# Reading a minibinder's interface with antibiotic biosynthesis monooxygenase

The starting design is a 71-residue minibinder with three helices, set against antibiotic biosynthesis monooxygenase from Pseudomonadota. Its first helix rests on a target helix, while its third spans that helix and the neighbouring strands.

Target: MYAVIFRARIANLDEEYVRLAAQLRQLAFEKYGCLDFIALSEGEQELAISYWPDEDAIVAWKADPLHRHAQQQGRKLWYQDYQVQVVKVTRQYPALQ

Starting design: GPSLPDIVYDAAYTAALRVMGEGEAREIAEEMRDDFKRKLAAVPDSPLAKFQVTDRFLRNMYRYFRALREQ

In silico complex, binder last:
């Protein structure tokens, strides 16, 4: 299992960001096999973590035209800077209910 | 572009169709859209607040349908 860690400093968010983020979540889950996704924002920082069965799913997801459009918009409008890390999950412990 | 409630409806309907019939999927998607509208109306009118409530709603929704699919 793999995780994608997205970290960004927010420059500005608008209504298009909100709509596109929601549409991308649906696409990730329904088309690309995303297993779980969480996004948190505090101050100027955004952290998003998504979970994937394998790297091929991540590669296909990153190649999606809507996702690529969102990356372009993020570079132009929404983020001062950002980074993406792809990591392998080597150990996992159950969460308490 | 589409409204946030319309995006939620479409996501819910599409996910529900994987685990139930069309009539049932339409009913639950309408209920989820209505619940989302109430939650959206309860947060500040800002992109950040709208992002946070929408993200949490969709995450909980997909967890719910995934649990149903895995039963």
């Amino acid at each position: 299992m793999y995780a994608v860690i997205f970290r960004a400093r927010i420059a500005n968010l608008d209504e298009e960001y909100v709509r596109l983020a929601a549409q991308l979540r649906q696409l990730a889950f329904e088309k690309y096999g995303c297993l779980d996704f969480i996004a948190l924002s505090e101050g100027e920082q955004e952290l998003a973590i998504s979970y994937w069965p394998d790297e091929d799913a991540i590669v296909a997801w990153k190649a999606d035209p809507l996702h690529r459009h969102a990356q372009q918009q993020g570079r132009k409008l929404w983020y001062q800077d950002y980074q993406v890390q792809v990591v392998k999950v080597t150990r996992q412990y159950p969460a308490l209910q | 572009g589409p409204s946030l409630p319309d995006i939620v409806y479409d996501a819910a309907y599409t996910a529900a169709l994987r685990v139930m019939g069309e009539g049932e999927a339409r009913e639950i998607a309408e209920e989820m859209r209505d619940d989302f509208k109430r939650k959206l109306a309860a947060v500040p009118d800002s992109p950040l607040a709208k992002f946070q409530v929408t993200d949490r709603f969709l995450r909980n929704m997909y967890r719910y349908f995934r649990a149903l699919r895995e039963q």

All structures and outcomes here are computed predictions, untested by experiment. Each variant is built on and compared with the reference, the best design so far. Residues belong to the binder unless marked as the target's.

## 1. Position 59

Arg59, on helix 3, forms a salt bridge with target Asp36, hydrogen-bonds to the backbone of target Phe37 and touches target Ile38. What does lysine in place of Arg59 do?

Result: Predicted binding is greatly reduced, and no reliable pose emerges. Lysine keeps the charge, so arginine's broader hydrogen-bonding tip probably matters.

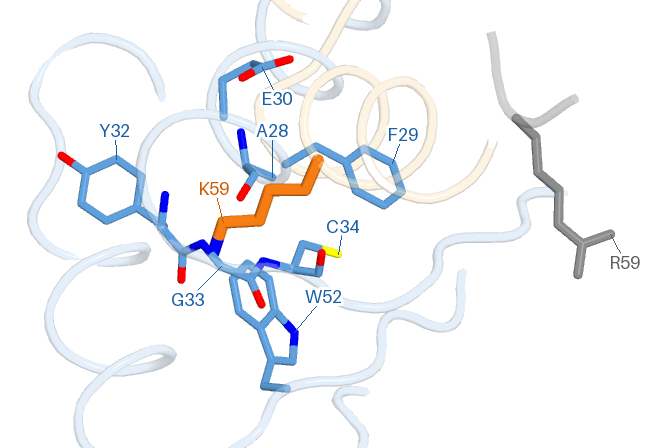
Lysine (orange) in place of Arg59 (gray), overlaid on the reference pose, with target residues including Phe29 and Cys34 in blue. Only one of the repeated predictions is pictured each time, with dashes for its possible hydrogen bonds; some don't hold up in repeat predictions, and the text doesn't count them.

## 2. Position 50

Lys50, on helix 3, pairs with target Glu15 and leans on target Val18. How does serine in place of Lys50 fare?

Result: A large predicted loss leaves the binder's placement uncertain. Serine is uncharged and probably too short to reach either partner.

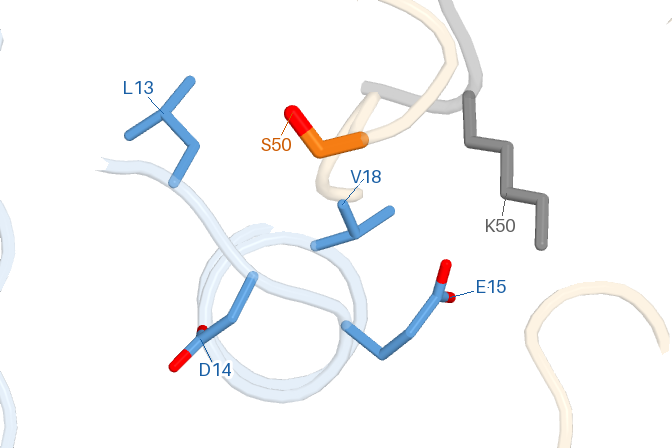
Serine in place of Lys50, overlaid on the reference pose, with target Glu15 and Val18.

## 3. Positions 4, 7 and 66

On helix 1, Leu4 and Ile7 together cover target Val18, Arg19, Ala22 and Gln23. On helix 3, Arg66 hydrogen-bonds to the backbone of target Leu35. What follows from phenylalanine in place of Leu4, leucine in place of Ile7 and leucine in place of Arg66?

Result: Predicted affinity is far lower, with no dependable pose. Altered packing or leucine's inability to replace that hydrogen bond could be responsible.

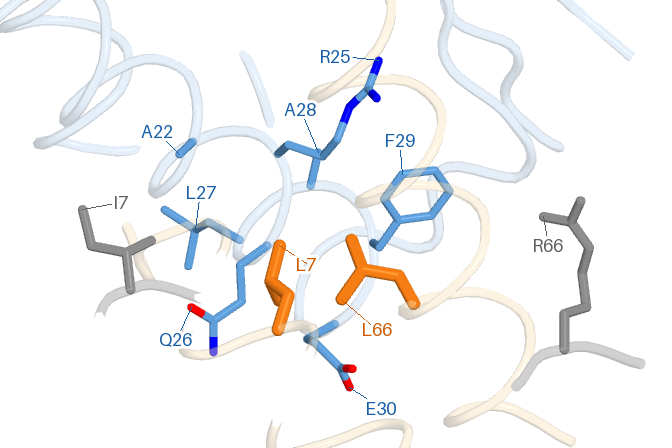
Leucines in place of Ile7 and Arg66, overlaid on the reference pose, with target Ala22, Gln26 and Phe29.

## 4. Position 51

Phe51, on helix 3, sits against target Tyr17, Ala21 and Ala39. What happens with alanine in place of Phe51?

Result: Predicted binding is improved, and this variant becomes the reference. Ala51 touches only target Tyr17, while Leu48 now reaches target Ser41. Although two hydrogen bonds to the target backbone disappear, removing the ring may let the helix settle more comfortably.

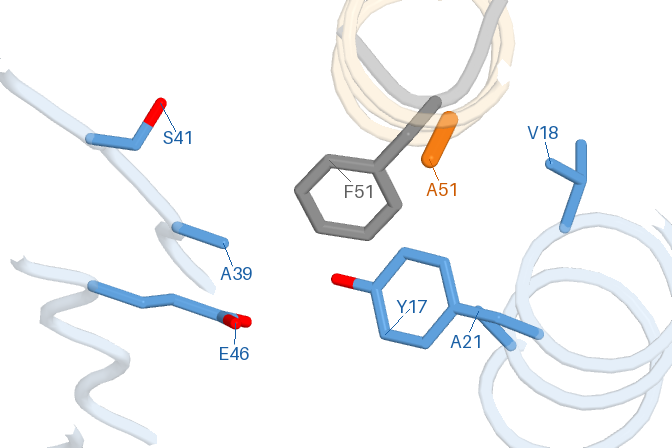
Alanine in place of Phe51, with target Tyr17, Ala21 and Ala39.

## 5. Position 63

In this reference, Arg63 on helix 3 has no lasting target contact. What does histidine in place of Arg63 bring?

Result: Predicted binding is essentially unchanged, so the reference stays. His63 touches and hydrogen-bonds to target Asp36, apparently to little benefit.

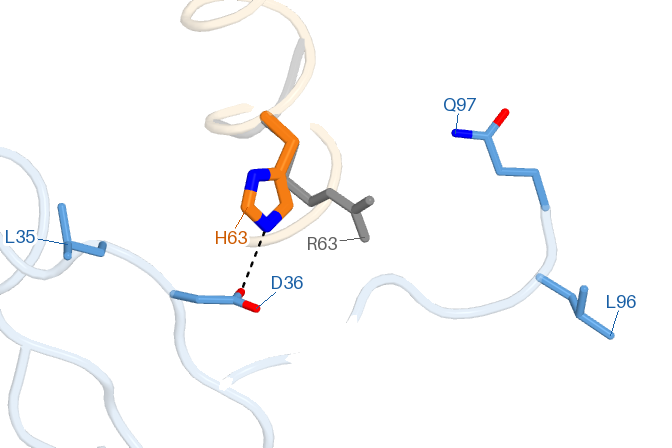
Histidine in place of Arg63, with target Leu35 and Asp36.

## 6. Position 52

Gln52, on helix 3, hydrogen-bonds to target Ser41. How does arginine in place of Gln52 compare?

Result: Predicted affinity increases, and the swap is carried forward. Arg52 hydrogen-bonds to target Tyr17 and Ser41 and lies along target Ala39 and Leu40. Its reach seems to outweigh both the nearby positive charge of target Arg25 and the loss of Arg59's bond to the target backbone.

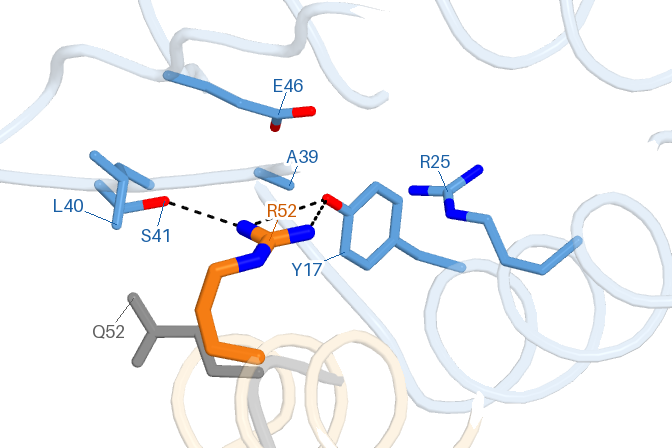
Arginine in place of Gln52, with target Tyr17, Arg25 and Ser41.

## 7. Positions 47, 58 and 66

Along helix 3, Pro47 touches target Leu13 and Asp14, Leu58 meets target Ala22 and Arg25, and Arg66 bonds to the backbone of target Cys34 and Leu35. What about arginine in place of Pro47, valine in place of Leu58 and methionine in place of Arg66?

Result: The predicted loss is large, and no convincing complex forms. As in variant 3, position 66 loses its hydrogen-bond donors, but neither variant isolates that change.

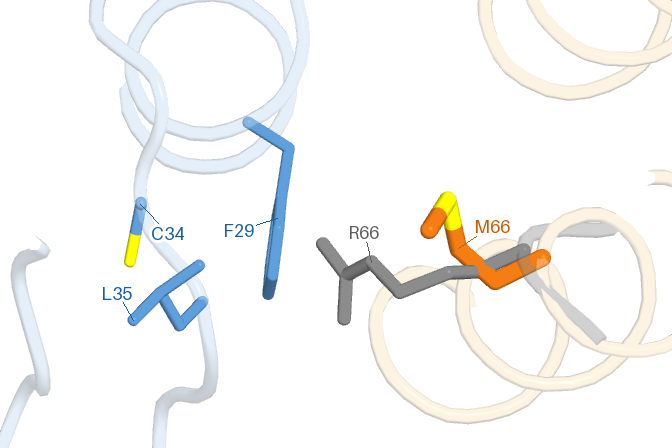
Methionine in place of Arg66, overlaid on the reference pose, with target Phe29, Cys34 and Leu35.

## 8. Positions 48, 52 and 59

Leu48 nestles against target Ile10, Leu13 and Ser41, while Arg52 and Arg59 hold the target strand. What comes of phenylalanine in place of Leu48, leucine in place of Arg52 and lysine in place of Arg59?

Result: Predicted affinity decreases sharply, leaving no trustworthy pose. The lysine swap was damaging alone and may suffice to explain this.

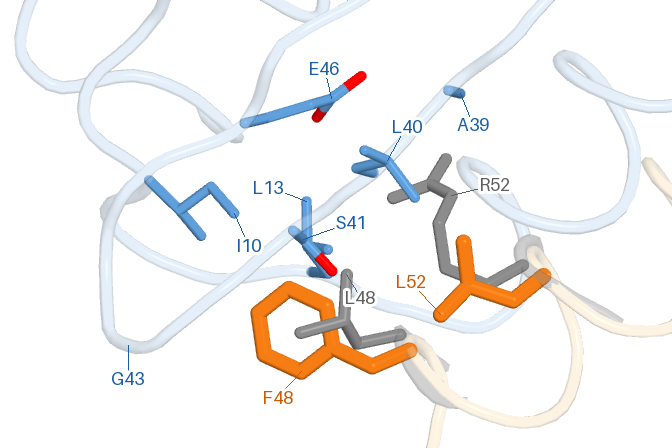
Phenylalanine in place of Leu48 and leucine in place of Arg52, with target Ile10, Leu13 and Ser41.

## 9. Positions 21, 42 and 52

Gly21 in a loop and Ala42 on helix 2 lack stable target contacts, whereas Arg52 links the target's helix and strand. What happens with serine in place of Gly21, glycine in place of Ala42 and glutamine in place of Arg52?

Result: Predicted binding is reduced. Ser21 and Gly42 stay off the interface, and Gln52 keeps only the bond to target Ser41. Undoing variant 6 is the likeliest cause.

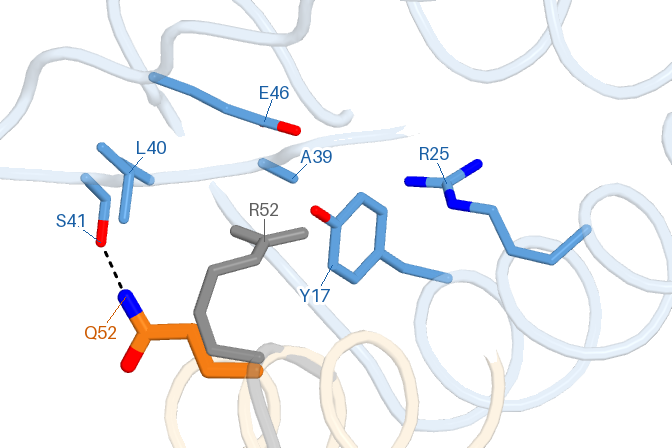
Glutamine in place of Arg52, with target Tyr17 and Ser41.

## 10. Positions 1, 4 and 7

Gly1 has no regular partner, Leu4 touches target Val18, and Ile7 covers target Arg19, Ala22 and Gln23. How do glutamine in place of Gly1, tryptophan in place of Leu4 and glutamine in place of Ile7 fare?

Result: Predicted affinity is much lower. Gln1 hydrogen-bonds to target Arg19 and Trp4 still meets target Val18, but Gln7 touches only target Gln23. Lost hydrophobic packing at position 7 may contribute.

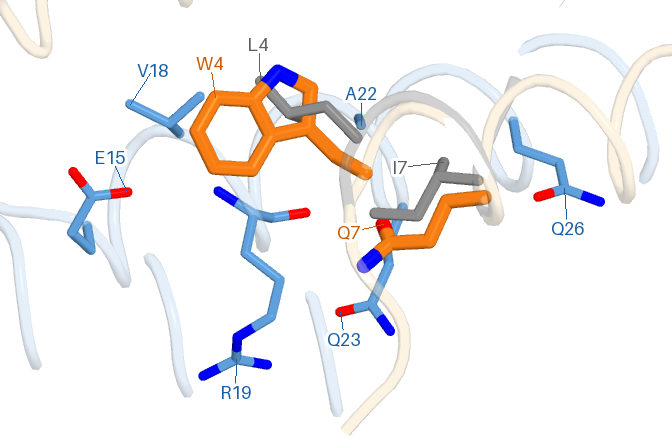
Glutamine in place of Ile7 and tryptophan in place of Leu4, with target Val18, Ala22 and Gln23.

## 11. Positions 14, 18 and 52

On helix 1, Thr14 grazes target Gln26 and Glu30, and Arg18 pairs with that glutamate. Arg52 bonds to target Tyr17 and Ser41. What about arginine in place of Thr14, glutamine in place of Arg18 and valine in place of Arg52?

Result: This is a predicted loss. Arg14 takes over the salt bridge, but Val52 only brushes target Ser41, suggesting again that the long arginine matters there.

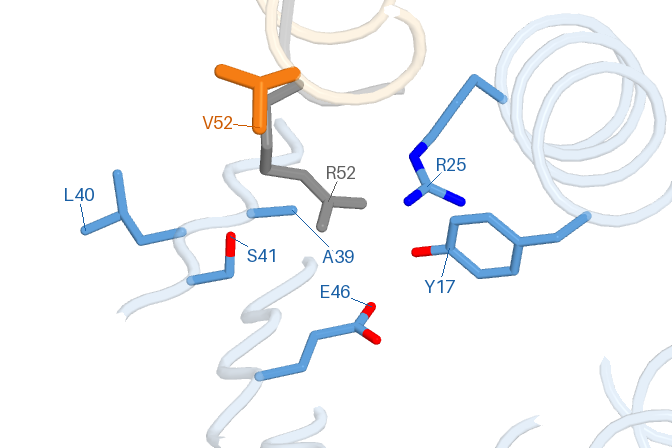
Valine in place of Arg52, with target Tyr17 and Ser41.

## 12. Positions 2, 14 and 51

Pro2 and Thr14 skim the target helix, and Ala51 touches target Tyr17. What follows from leucine in place of Pro2, lysine in place of Thr14 and threonine in place of Ala51?

Result: Predicted affinity stays about level, and none is kept. Lys14 rests on target Glu30 as Arg18 lets go of it. Thr51 still meets target Tyr17, so a modest side chain appears to fit.

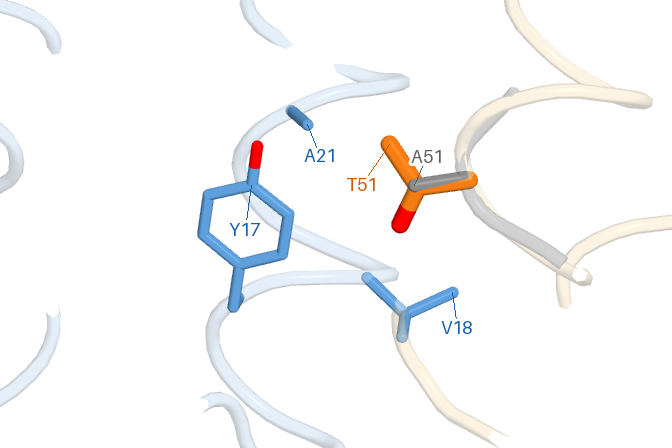
Threonine in place of Ala51, with target Tyr17, Val18 and Ala21.

## 13. Position 14

Thr14 makes only glancing contact with target Gln26 and Glu30. What does serine in place of Thr14 do?

Result: Predicted binding is about unchanged, and the reference stands. Ser14 hydrogen-bonds to target Glu30, perhaps offset by Arg18 losing that partner and Asp10 losing target Gln26.

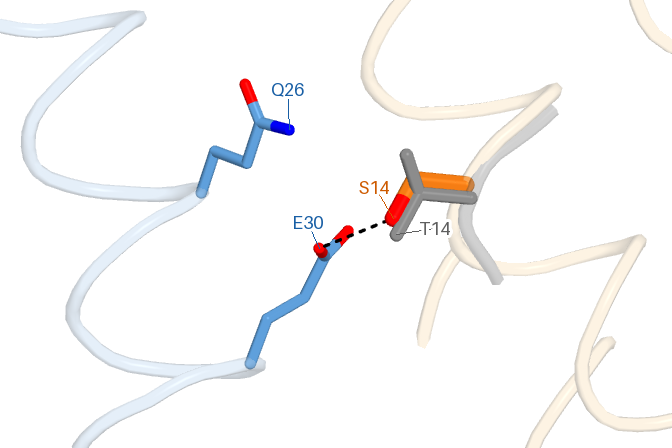
Serine in place of Thr14, with target Gln26 and Glu30.

## 14. Position 51

Ala51 contacts just target Tyr17. How does tryptophan in place of Ala51 compare?

Result: Predicted affinity decreases. Trp51 additionally reaches target Val18, Ala39, Ser41 and Glu46, but Leu48 loses its packing. A large ring here seems to disturb how the helix sits.

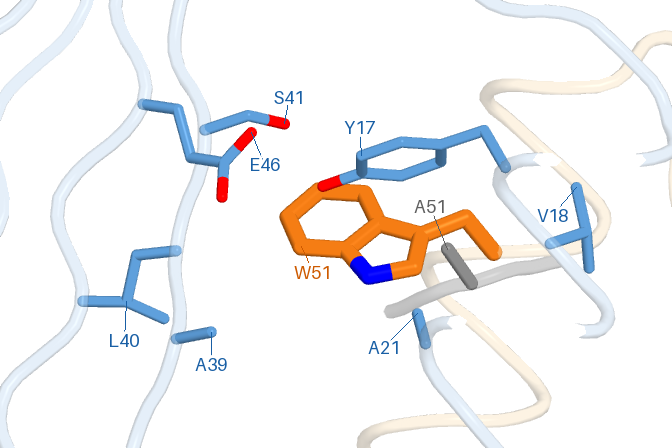
Tryptophan in place of Ala51, with target Tyr17, Ala39 and Glu46.

## 15. Positions 5, 14 and 55

Pro5 has no stable target contact and Thr14 very little, while Asp55 on helix 3 forms a salt bridge with target Arg25. What comes of glutamate in place of Pro5, serine in place of Thr14 and asparagine in place of Asp55?

Result: Predicted binding is greatly reduced. Neutral Asn55 scarcely reaches target Arg25, and Arg52 releases target Tyr17 and Ala39. Since Glu5 stays off the interface and Ser14 alone was harmless, the lost salt bridge is the main suspect.

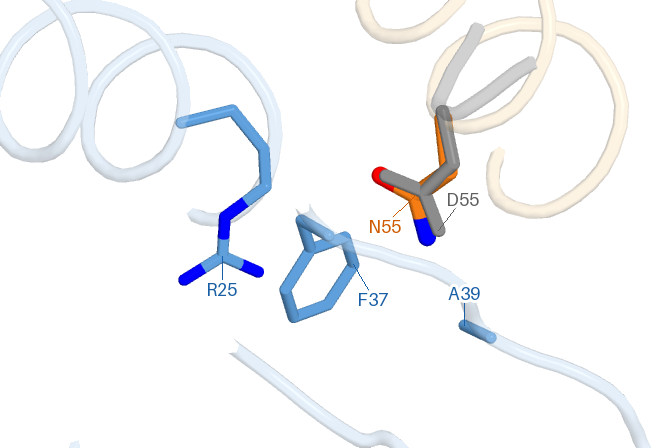
Asparagine in place of Asp55, with target Arg25, Phe37 and Ala39.

## 16. Position 53

Val53, on helix 3, makes no persistent target contact. What happens with phenylalanine in place of Val53?

Result: Predicted affinity is much the same, probably because the ring also misses the target. The swap is dropped.

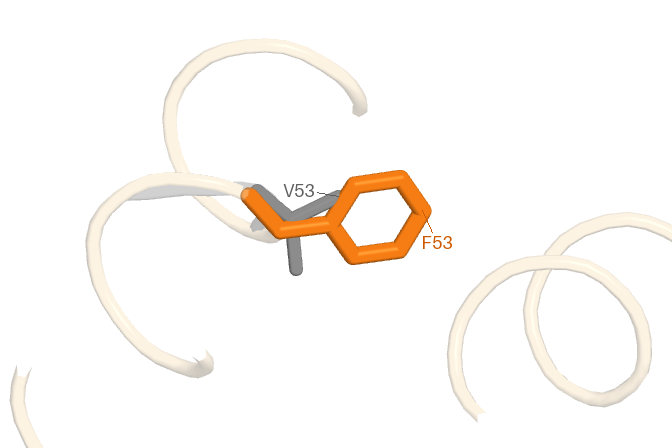
Phenylalanine in place of Val53, with no target residue near enough to show.

## 17. Positions 12, 14 and 33

Ala12 on helix 1 and Arg33 on helix 2 lie off the interface, with Thr14 at its edge. How do isoleucine in place of Ala12, serine in place of Thr14 and glutamine in place of Arg33 fare?

Result: A predicted gain makes this the reference. Ser14 bonds to target Glu30 and Arg52 pairs with target Glu46, but both happened in variant 13 without benefit. Lys50 and Asp55 add some packing, while Ile12 and Gln33 find no target partner, so the contacts do not clearly explain the gain.

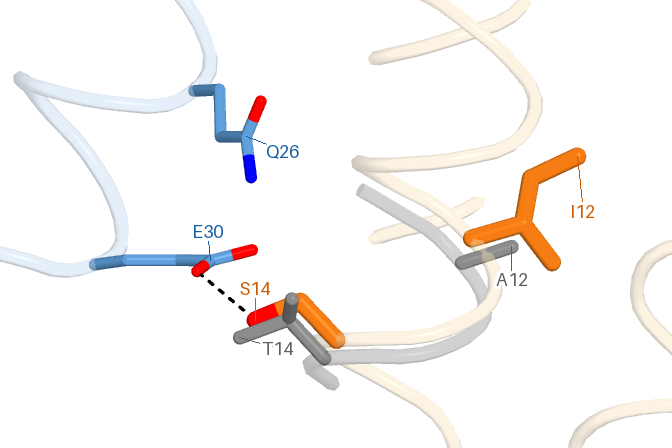
Serine in place of Thr14 and isoleucine in place of Ala12, with target Gln26 and Glu30.

## What this target wants

Variant 17 is the best overall, with far higher predicted affinity than the start. It carries Ile12, Ser14, Gln33, Ala51 and Arg52.

Final design: GPSLPDIVYDAIYSAALRVMGEGEAREIAEEMQDDFKRKLAAVPDSPLAKARVTDRFLRNMYRYFRALREQ

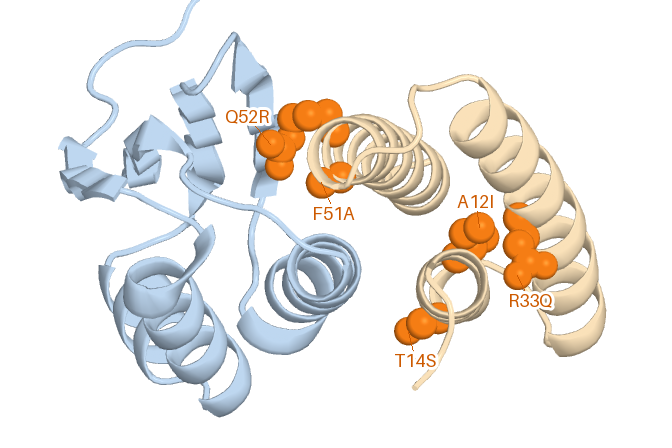
The final complex, with the target pale blue, the binder pale orange and side chains that differ from the start as orange spheres.

The predictions favor an interface carried by helix 3, with charges matched to the target: lysine at 50 for target Glu15, arginine at 52 for target Tyr17, Ser41 and Glu46, arginine at 59 for target Asp36, and probably aspartate at 55 for target Arg25. Position 51 does best when small. Combined swaps suggest, less firmly, keeping nonpolar Leu4, Ile7, Pro47, Leu48 and Leu58, along with Arg66 for the target backbone.

They argue against large rings at 51, shorter neutral side chains at 50 or 52, and even the seemingly conservative lysine at 59.